An aspartate on one helix of the target, a bacterial DUF86 domain-containing protein, stands out at this site: a tyrosine, an asparagine and a lysine from the starting antibody Fv all converge on it.

Target sequence: MPRDEAALLDAARFAQNIQDLMQGIDRHHFNSDLRTQSAILYQLTVLGEAVKRLSMEFRQRHLEIEWKAIAGLRDKVTHQYDQVDLDIVWETVQRDIPDFLEKLAPLLPPNPS

Starting Fv: VH: QVQLQESGPGLVKPSETLSLTCTVSGFPISIYYIHWVRQAPGKGLEWLGVINSKGKARYNTPFTSRLTISVDTSKNQFSLKLSSVTAADTAVYYCARGFGMPMDHWGQGTLVTVSS VL: EIVLTQSPDFQSVTPKEKVTITCRASQSIGKLLHWYQQKPDQSPKLLIKHASSLHSGIPSRFSGSGSGTDFTLTINSLEAEDAATYYCQQRLSGLTTFGQGTKLEIK

Here is the predicted structure of the unmutated complex.
């Protein structure tokens, strides 16, 4: 489906943007870098939106990916009262995003450019 | 099928520039990083640096003045240039995909010998 | 810089034995540690990711554990083909390092 392919490419792009933003940043720097924190949160939001654009049929064919969990990553990093938890953001970026990309890769065209 | 293949001259003279190419296929390069890792004979693995498909590279600290990693996305090729080589740069050179993920696929490696 | 120190450097082992290799990080790296196997004259092969997650296609006799600074790779019933050098790798920052390696030989 052309619509599903476009949503997959967007999801891959947004997840890769998160990895690019974190390149060369250690935990100490991350905790004091408001620009990077804000950029990560924006990418998590648009990633969830891209995943939600996938058809139900597509998601049901690919249950190796926990689609609801990916769509909810932005909410996962927020405590009660909408406070961002930097420990959870750090863990999400270091584990959940790479895991998602690893599982997504076989679903993408081999030569996307 | 995921493939990474290193290529380049096996012999380089001291003080010259070592140049290698990693040609990749079977995966979407836009979501992976390509790492370069080397291994001197009988020694351990040494990470050299990493690049994304947009050309943004990072280098291991000892190599920042001598190492350039680049990409040509139209050819699915990643390149390594190491200037001012000495015998200490004699090693098998690998490319591997990863970053933010473990390096899950490695090339076969290519031996580069620095000798007069 | 994060230094990874493996132990032992070398171990002579007997088939069917349980073998344990350790990796110690100079500072806490959470679970951002990976293990690789390199057989003679071959490229490294990913075994375990994120301290304890077995990579696809790796036999279940391999396992990993640990978090923070102390990590362990275990081979529960060694096979002759497991004679290799094992490396740990950390990914805490945008730079990475490998341990010095642990070589296993069959007696």
């Amino acid at each position: 489906m052309p619509r599903d392919e476009a949503a997959l490419l967007d999801a891959a792009r947004f997840a890769q943007n998160i990895q690019d933003l974190m390149q060369g940043i250690d935990r100490h720097h991350f905790n004091s870098d408001l620009r990077t924190q804000s950029a990560i949160l924006y990418q998590l939001t648009v990633l969830g939106e891209a995943v939600k654009r996938l058809s139900m049929e597509f998601r049901q064919r690919h249950l190796e990916i926990e689609w609801k969990a990916i769509a909810g990553l932005r909410d996962k990093v927020t405590h009660q009262y909408d406070q961002v938890d930097l420990d959870i953001v750090w863990e999400t970026v270091q584990r959940d995003i790479p895991d998602f990309l690893e599982k997504l890769a076989p679903l993408l065209p081999p030569n996307p450019s | 099928q995921v493939q990474l293949q290193e290529s380049g001259p096996g012999l380089v003279k001291p003080s010259e520039t070592l140049s290698l190419t990693c040609t990749v296929s079977g995966f979407p390069i836009s979501i992976y990083y390509i790492h370069w890792v080397r291994q001197a004979p009988g020694k351990g693995l040494e990470w050299l640096g990493v690049i994304n498909s947009k050309g943004k590279a990072r280098y291991n600290t000892p190599f920042t003045s001598r190492l350039t990693i680049s990409v040509d996305t139209s050819k699915n090729q990643f390149s390594l240039k190491l200037s001012s080589v000495t015998a200490a740069d004699t090693a098998v050179y690998y490319c591997a995909r990863g970053f933010g993920m473990p390096m899950d696929h490695w090339g076969q490696g290519t031996l580069v010998t620095v000798s007069s | 810089e994060i230094v990874l120190t493996q132990s032992p450097d070398f171990q002579s082992v007997t088939p069917k034995e349980k073998v344990t290799i350790t990796c110690r990080a100079s500072q806490s790296i959470g679970k951002l540690l990976h293990w690789y196997q390199q057989k003679p004259d071959q490229s490294p092969k990913l075994l375990i990711k994120h301290a304890s997650s077995l990579h696809s296609g790796i036999p279940s006799r391999f396992s990993g554990s640990g978090s923070g600074t102390d990590f362990t790779l275990t081979i529960n019933s060694l096979e002759a083909e497991d004679a290799a050098t094992y490396y740990c790798q950390q990914r805490l920052s945008g730079l990475t390092t490998f341990g010095q390696g642990t070589k296993l030989e069959i007696k």

That aspartate is Asp20. Antibody residues are labelled VH or VL, unlabelled ones belong to the target, and numbering runs sequentially along each chain. All structures and effects described here come from computation, and none was measured experimentally. Each mutant is compared with the parent sequence, meaning the best design up to that point.

Threonine in place of VH Ile31 is predicted to destabilize the complex greatly. This CDR-H1 isoleucine rests on a hydrophobic patch formed by Ala12, Ala105 and Leu108. The mutant cannot be placed reliably on the target, but a smaller, more polar side chain probably covers that patch poorly.

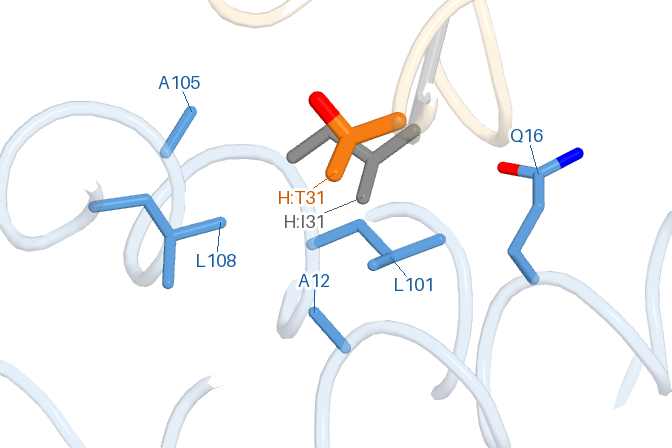
Threonine (orange) in place of VH Ile31 (gray), overlaid on the parent pose, with target Ala12, Ala105 and Leu108 in blue. In every panel, a dashed line is a polar contact in that particular model; the discussion ignores those that don't recur across predictions.

With histidine in place of VL Leu32, in CDR-L1, the complex is predicted to be destabilized. Leucine lies against Gln94, while the position of the histidine is uncertain. A polar ring may fit the glutamine's methylene groups less well than an aliphatic side chain does.

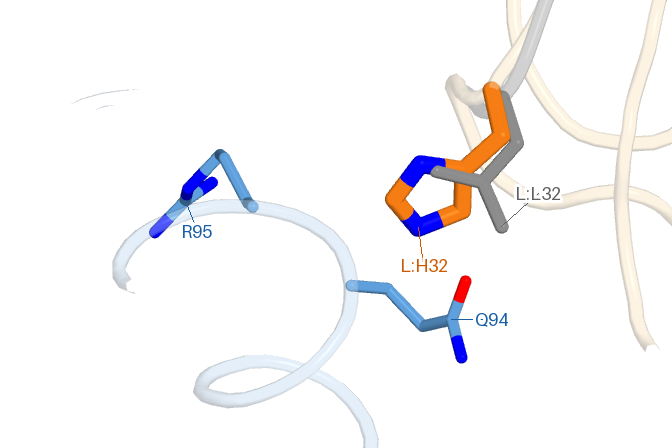
Histidine in place of VL Leu32, overlaid on the parent pose beside target Gln94 and Arg95.

Valine in place of VH Pro28, combined with lysine in place of VL Ser93, is predicted to destabilize the complex severely. The CDR-H1 proline contacts Leu108, and the CDR-L3 serine only grazes Ile25 and Asp26. The mutant has no dependable model, and this pair alone cannot show which substitution is responsible.

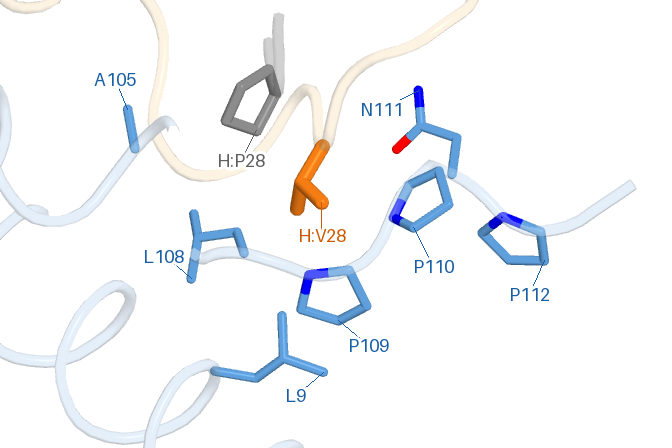
Valine in place of VH Pro28, with target Ala105 and the loop from Leu108 to Pro112.

Glycine in place of VL Leu92 is predicted to stabilize the complex, and this mutant becomes the parent sequence. The CDR-L3 leucine only brushes Ile25, Trp90 and Gln94, and glycine makes marginal contact with Asp26. These contacts do not explain the gain, though removing the side chain may relieve crowding or let the loop relax.

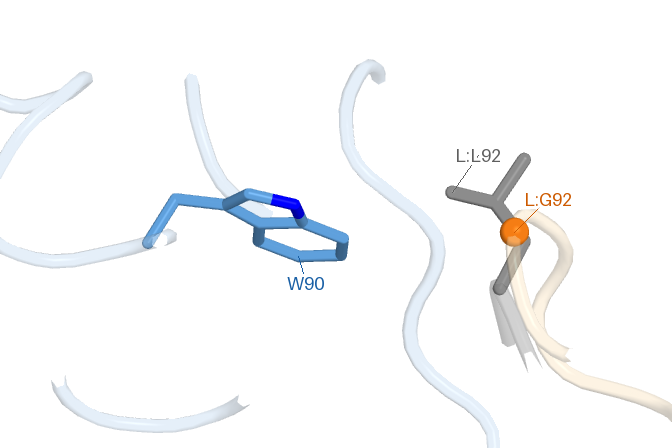
Glycine in place of VL Leu92, near target Trp90.

For lysine in place of VH Tyr33, the prediction is a large destabilization. In the parent, this CDR-H1 ring lies against Gln19 and Gln23, and the tyrosine hydrogen-bonds to the Asp20 side chain and the backbone of Gln19 and Asp20. No reliable arrangement emerges for lysine, which could in principle pair with the aspartate but lacks a flat packing surface.

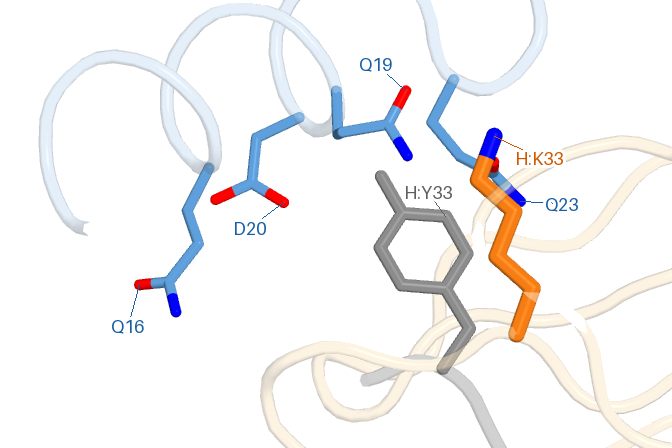
Lysine in place of VH Tyr33, with target Gln16, Gln19, Asp20 and Gln23.

Tyrosine in place of VH Phe99, in CDR-H3, is predicted to leave stability about the same. The backbone hydrogen bond to Gln19 persists, and the ring keeps Leu101 while trading Pro98 for Glu102. VL Arg91 gains contacts with Met22, Ile25 and Gln94, and VH Arg58 leaves Gly24, with no net benefit. The parent keeps phenylalanine.

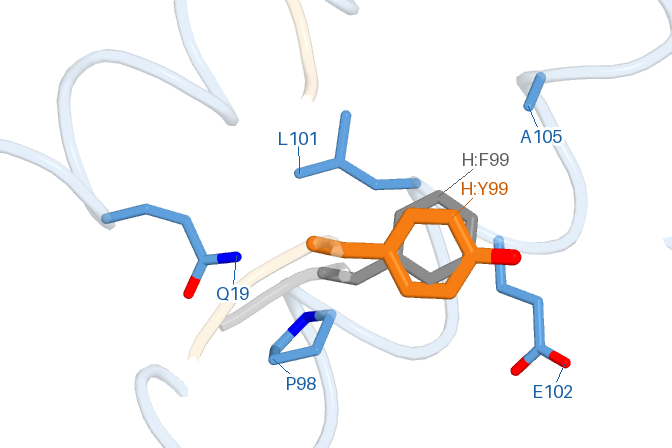
Tyrosine in place of VH Phe99, with target Gln19, Pro98, Leu101 and Glu102.

Pairing lysine in place of VH Tyr32 with tyrosine in place of VH Phe99 is predicted to destabilize the complex strongly. The parent's CDR-H1 tyrosine covers Ala105, and the mutant's contacts cannot be assigned. Since the VH 99 substitution is neutral alone, suspicion falls on the lysine, which would bring a charge to a nonpolar surface.

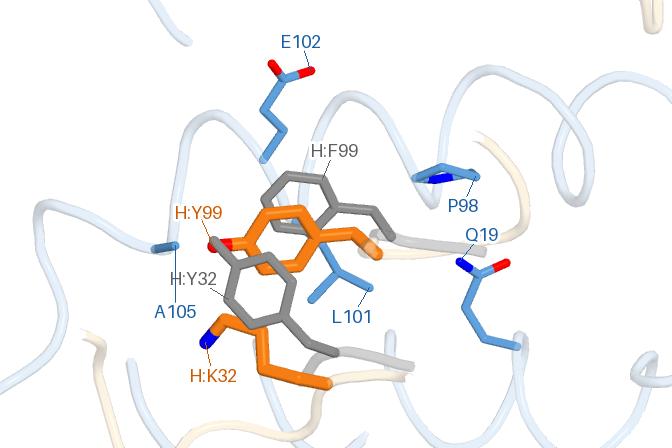
Lysine in place of VH Tyr32 and tyrosine in place of VH Phe99, with target Pro98, Leu101 and Ala105.

Predicted stability hardly moves with arginine in place of VH Lys54, so the substitution is not kept. Either CDR-H2 side chain forms a salt bridge with Asp20. Arginine adds a hydrogen bond to Asn17, and VL Arg91 reaches the backbone of Met22 and Ile25, but these extra bonds bring no evident advantage.

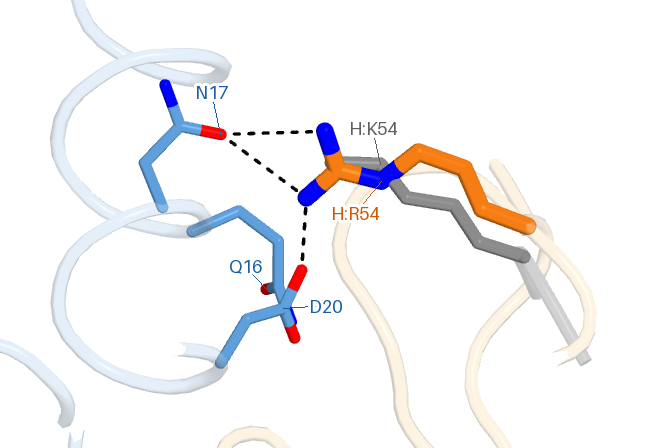
Arginine in place of VH Lys54, with target Gln16, Asn17 and Asp20.

Arginine in place of VH Tyr33 is predicted to destabilize the complex sharply. As with lysine, the tyrosine's network around Gln19, Asp20 and Gln23 gives way to an uncertain binding mode. A positive charge near Asp20 apparently cannot replace a rigid ring tipped with a hydroxyl.

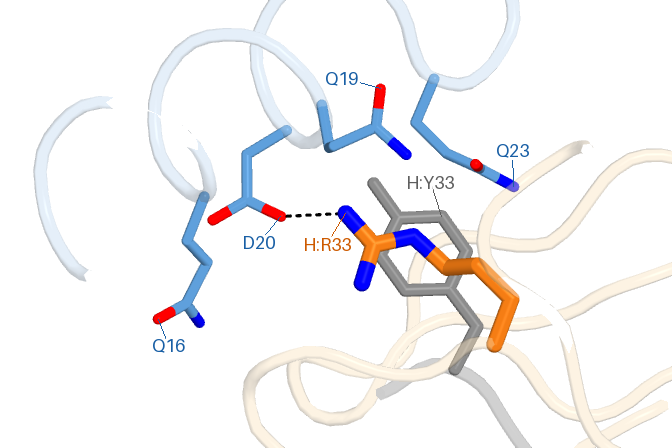
Arginine in place of VH Tyr33, with target Gln19, Asp20 and Gln23.

Together, arginine in place of VH Pro102 and glutamate in place of VL Gly30 are predicted to stabilize the complex greatly. Neither original residue has a lasting contact with the target. The CDR-H3 arginine now forms salt bridges with Asp99 and Glu102, while the CDR-L1 glutamate pairs with Arg27 and hydrogen-bonds to Trp90. VH Arg58 loses its packing against Gly24. Matching charges at separate spots probably explains the gain, although the share of each is unknown. Both substitutions enter the parent sequence.

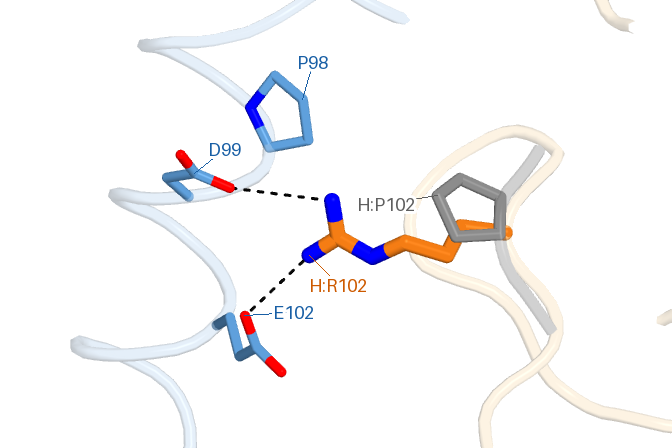
Arginine in place of VH Pro102, with target Pro98, Asp99 and Glu102.

A mutant with glutamine in place of VH Ile31 and tryptophan in place of VL Ser53 is predicted to destabilize the complex greatly. Glutamine keeps Ala12 and Leu108 but loses Leu101 and Ala105. In CDR-L2, the serine's hydrogen bond to Arg95 gives way to tryptophan lying against Asp99. The Fv also shifts, and VL Leu32 comes away from Trp90. Poorer hydrophobic coverage, added bulk or both could be responsible.

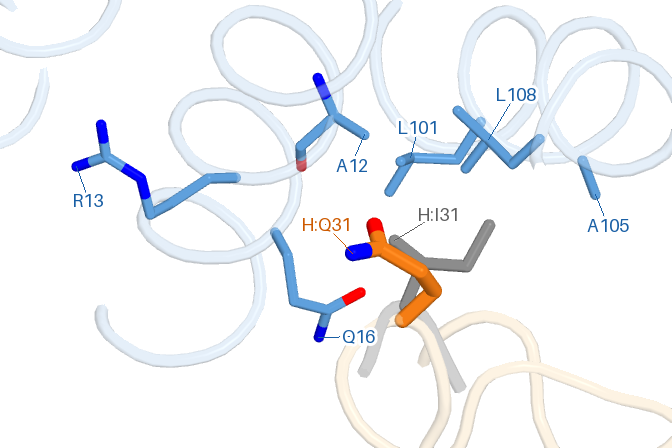
Glutamine in place of VH Ile31, with target Ala12, Leu101, Ala105 and Leu108.

Asparagine in place of VH Phe99 is predicted to stabilize the complex and is carried forward. In the parent, the ring rests on Leu101, Glu102 and Ala105. Asparagine instead sits against Pro98 and hydrogen-bonds to its backbone and to Gln19. VH Ile31 and VH Tyr33 also pick up Gln16, and VL His50 meets Gln94. The small amide seems to satisfy polar groups while letting its neighbours settle closer.

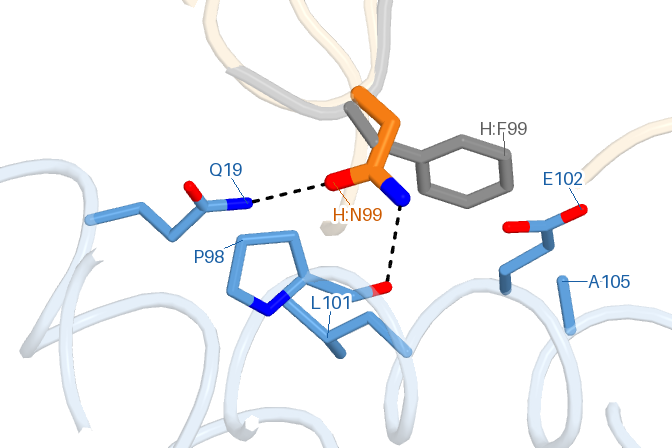
Asparagine in place of VH Phe99, with target Gln19, Pro98, Leu101 and Glu102.

Alanine in place of VL Leu95 has essentially no predicted effect and is not retained. This CDR-L3 position loses touch with Gly24, as does VL Gly94, and the links from VH Tyr33 to Gln23 and VH Arg102 to Glu102 weaken through loss of a hydrogen bond and a salt bridge. New hydrogen bonds may compensate, from the VH Phe27 and VH Ile29 backbones to Asn111 and from VH Arg58 to Gln23.

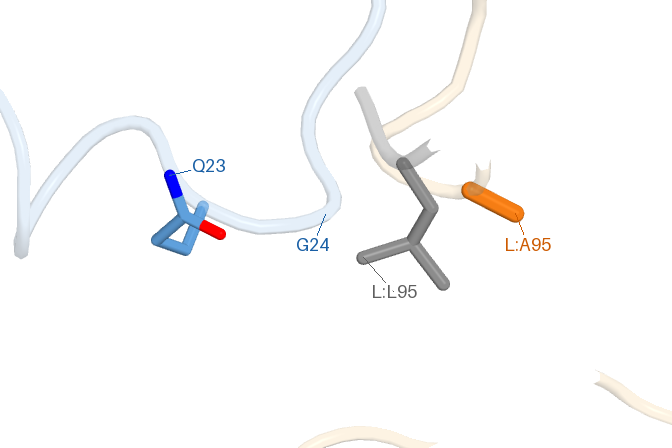
Alanine in place of VL Leu95, with target Gln23 and Gly24.

Destabilization is predicted for isoleucine in place of VH Met101, in CDR-H3. Methionine only skims Gln23, whereas isoleucine packs against Pro98. Some contacts appear elsewhere, but VH Asn99 loses its side-chain hydrogen bonds, holding Gln19 through its backbone instead, and VH Tyr33 loses its bond to Gln23. The branched side chain may disturb the asparagine's fit.

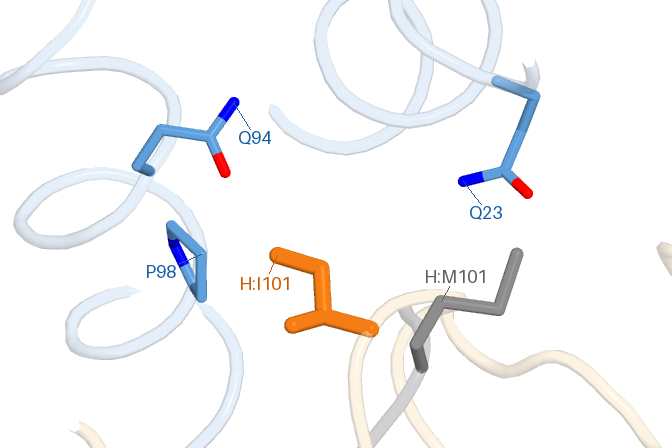
Isoleucine in place of VH Met101, with target Gln23, Gln94 and Pro98.

Tyrosine in place of VH Asn99 is predicted to destabilize the complex. Ring packing against Leu101 and Glu102 replaces the hydrogen bonds to Gln19 and Pro98, and CDR-H1 loses contacts with Gln16 and Ala105. This agrees with the tie between tyrosine and phenylalanine, since both rings appear less suitable here than the amide.

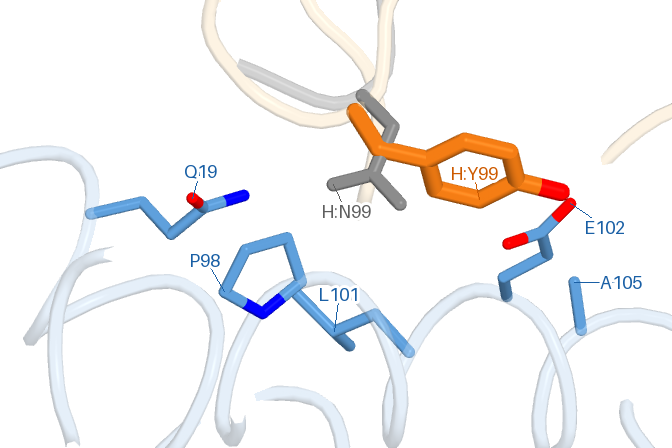
Tyrosine in place of VH Asn99, with target Gln19, Pro98, Leu101 and Glu102.

On its own, valine in place of VH Pro28 is predicted to be roughly neutral, and proline stays. Valine retains Leu108 but not Pro112. The neighbouring backbone gains hydrogen bonds to Asn111, while VH Ile31 loses Gln16. This points to the lysine at VL 93 as the problem in the earlier double mutant, although the parent sequence has changed since.

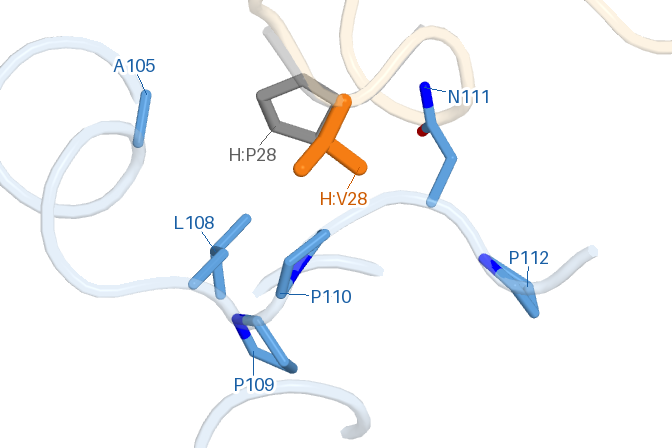
Valine in place of VH Pro28, with target Leu108, Asn111 and Pro112.

Putting histidine in place of VH Ile31 is predicted to destabilize the complex. Isoleucine spans Ala12, Gln16, Leu101, Ala105 and Leu108, of which histidine keeps only Ala12 and Leu108. VH Tyr32 also loses Ala105, and VH Tyr33 its hydrogen bonds to Gln16 and Gln23. A poor fit here seems to spread along the loop.

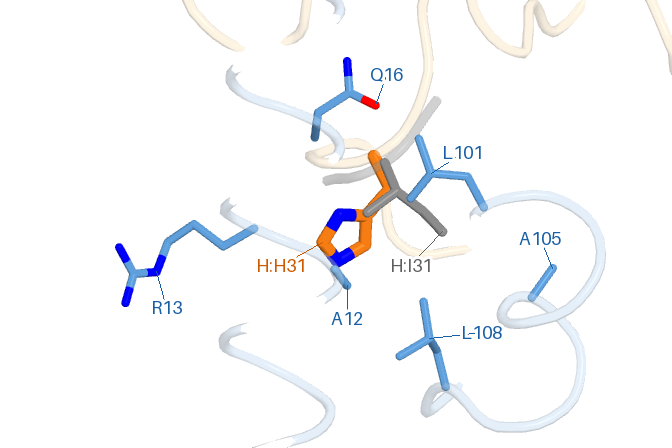
Histidine in place of VH Ile31, with target Ala12, Gln16, Leu101, Ala105 and Leu108.

With asparagine in place of VH Met101, predicted stability is about unchanged, and methionine remains. Both side chains only skim Gln23. Gains elsewhere, including a hydrogen bond from VH Arg102 to the Gln94 backbone, appear to balance losses such as that arginine's salt bridge to Glu102.

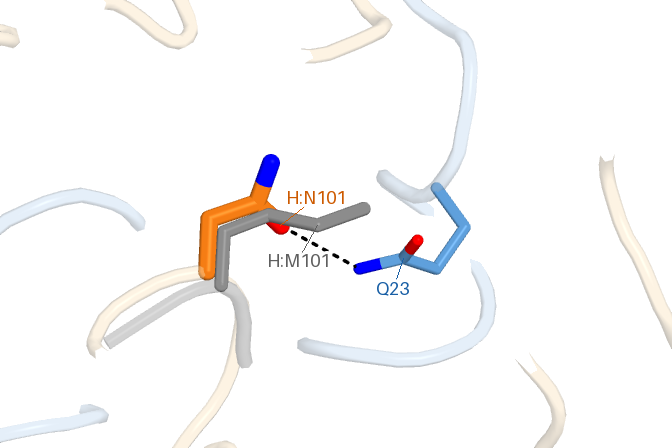
Asparagine in place of VH Met101, beside target Gln23.

The best design overall carries VH Asn99, VH Arg102, VL Glu30 and VL Gly92. Its interface is modelled with confidence, and its complex is predicted to be far more stable than the starting one.

Its sequence: VH: QVQLQESGPGLVKPSETLSLTCTVSGFPISIYYIHWVRQAPGKGLEWLGVINSKGKARYNTPFTSRLTISVDTSKNQFSLKLSSVTAADTAVYYCARGNGMRMDHWGQGTLVTVSS VL: EIVLTQSPDFQSVTPKEKVTITCRASQSIEKLLHWYQQKPDQSPKLLIKHASSLHSGIPSRFSGSGSGTDFTLTINSLEAEDAATYYCQQRGSGLTTFGQGTKLEIK

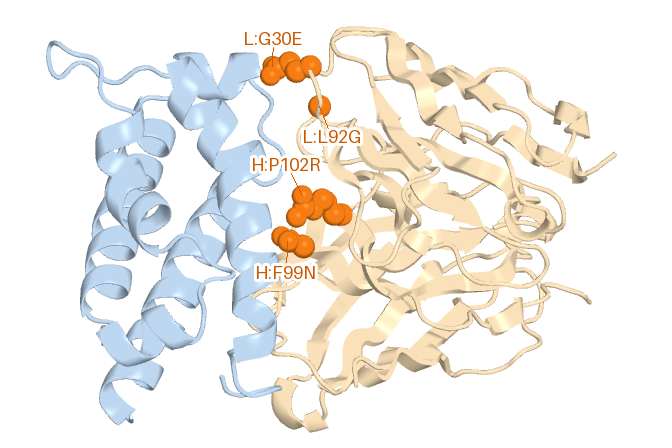
The whole final complex, with the target pale blue, the Fv pale orange and side chains that differ from the start as orange spheres.

For a binder to this target, the predictions favor a CDR-H1 that covers both the hydrophobic patch and the polar helix face beside it. That means isoleucine at VH 31 against Ala12, Leu101, Ala105 and Leu108, tyrosine at VH 33 against Gln16, Gln19, Asp20 and Gln23, and probably a ring at VH 32. In CDR-H3 they favor a small amide at VH 99, linking Gln19 to Pro98.

They also favor complementary charges, tested only as a pair: arginine at VH 102 facing Asp99 and Glu102, and glutamate at VL 30 facing Arg27. Leucine suits VL 32 and glycine suits VL 92, while VH 28, VH 54 and VL 95 tolerate the single substitutions tried.

The predictions argue against polar residues at VH 31, lysine or arginine at VH 33, aromatic bulk at VH 99, isoleucine at VH 101 and histidine at VL 32. Lysine at VH 32 or VL 93 is probably best avoided too.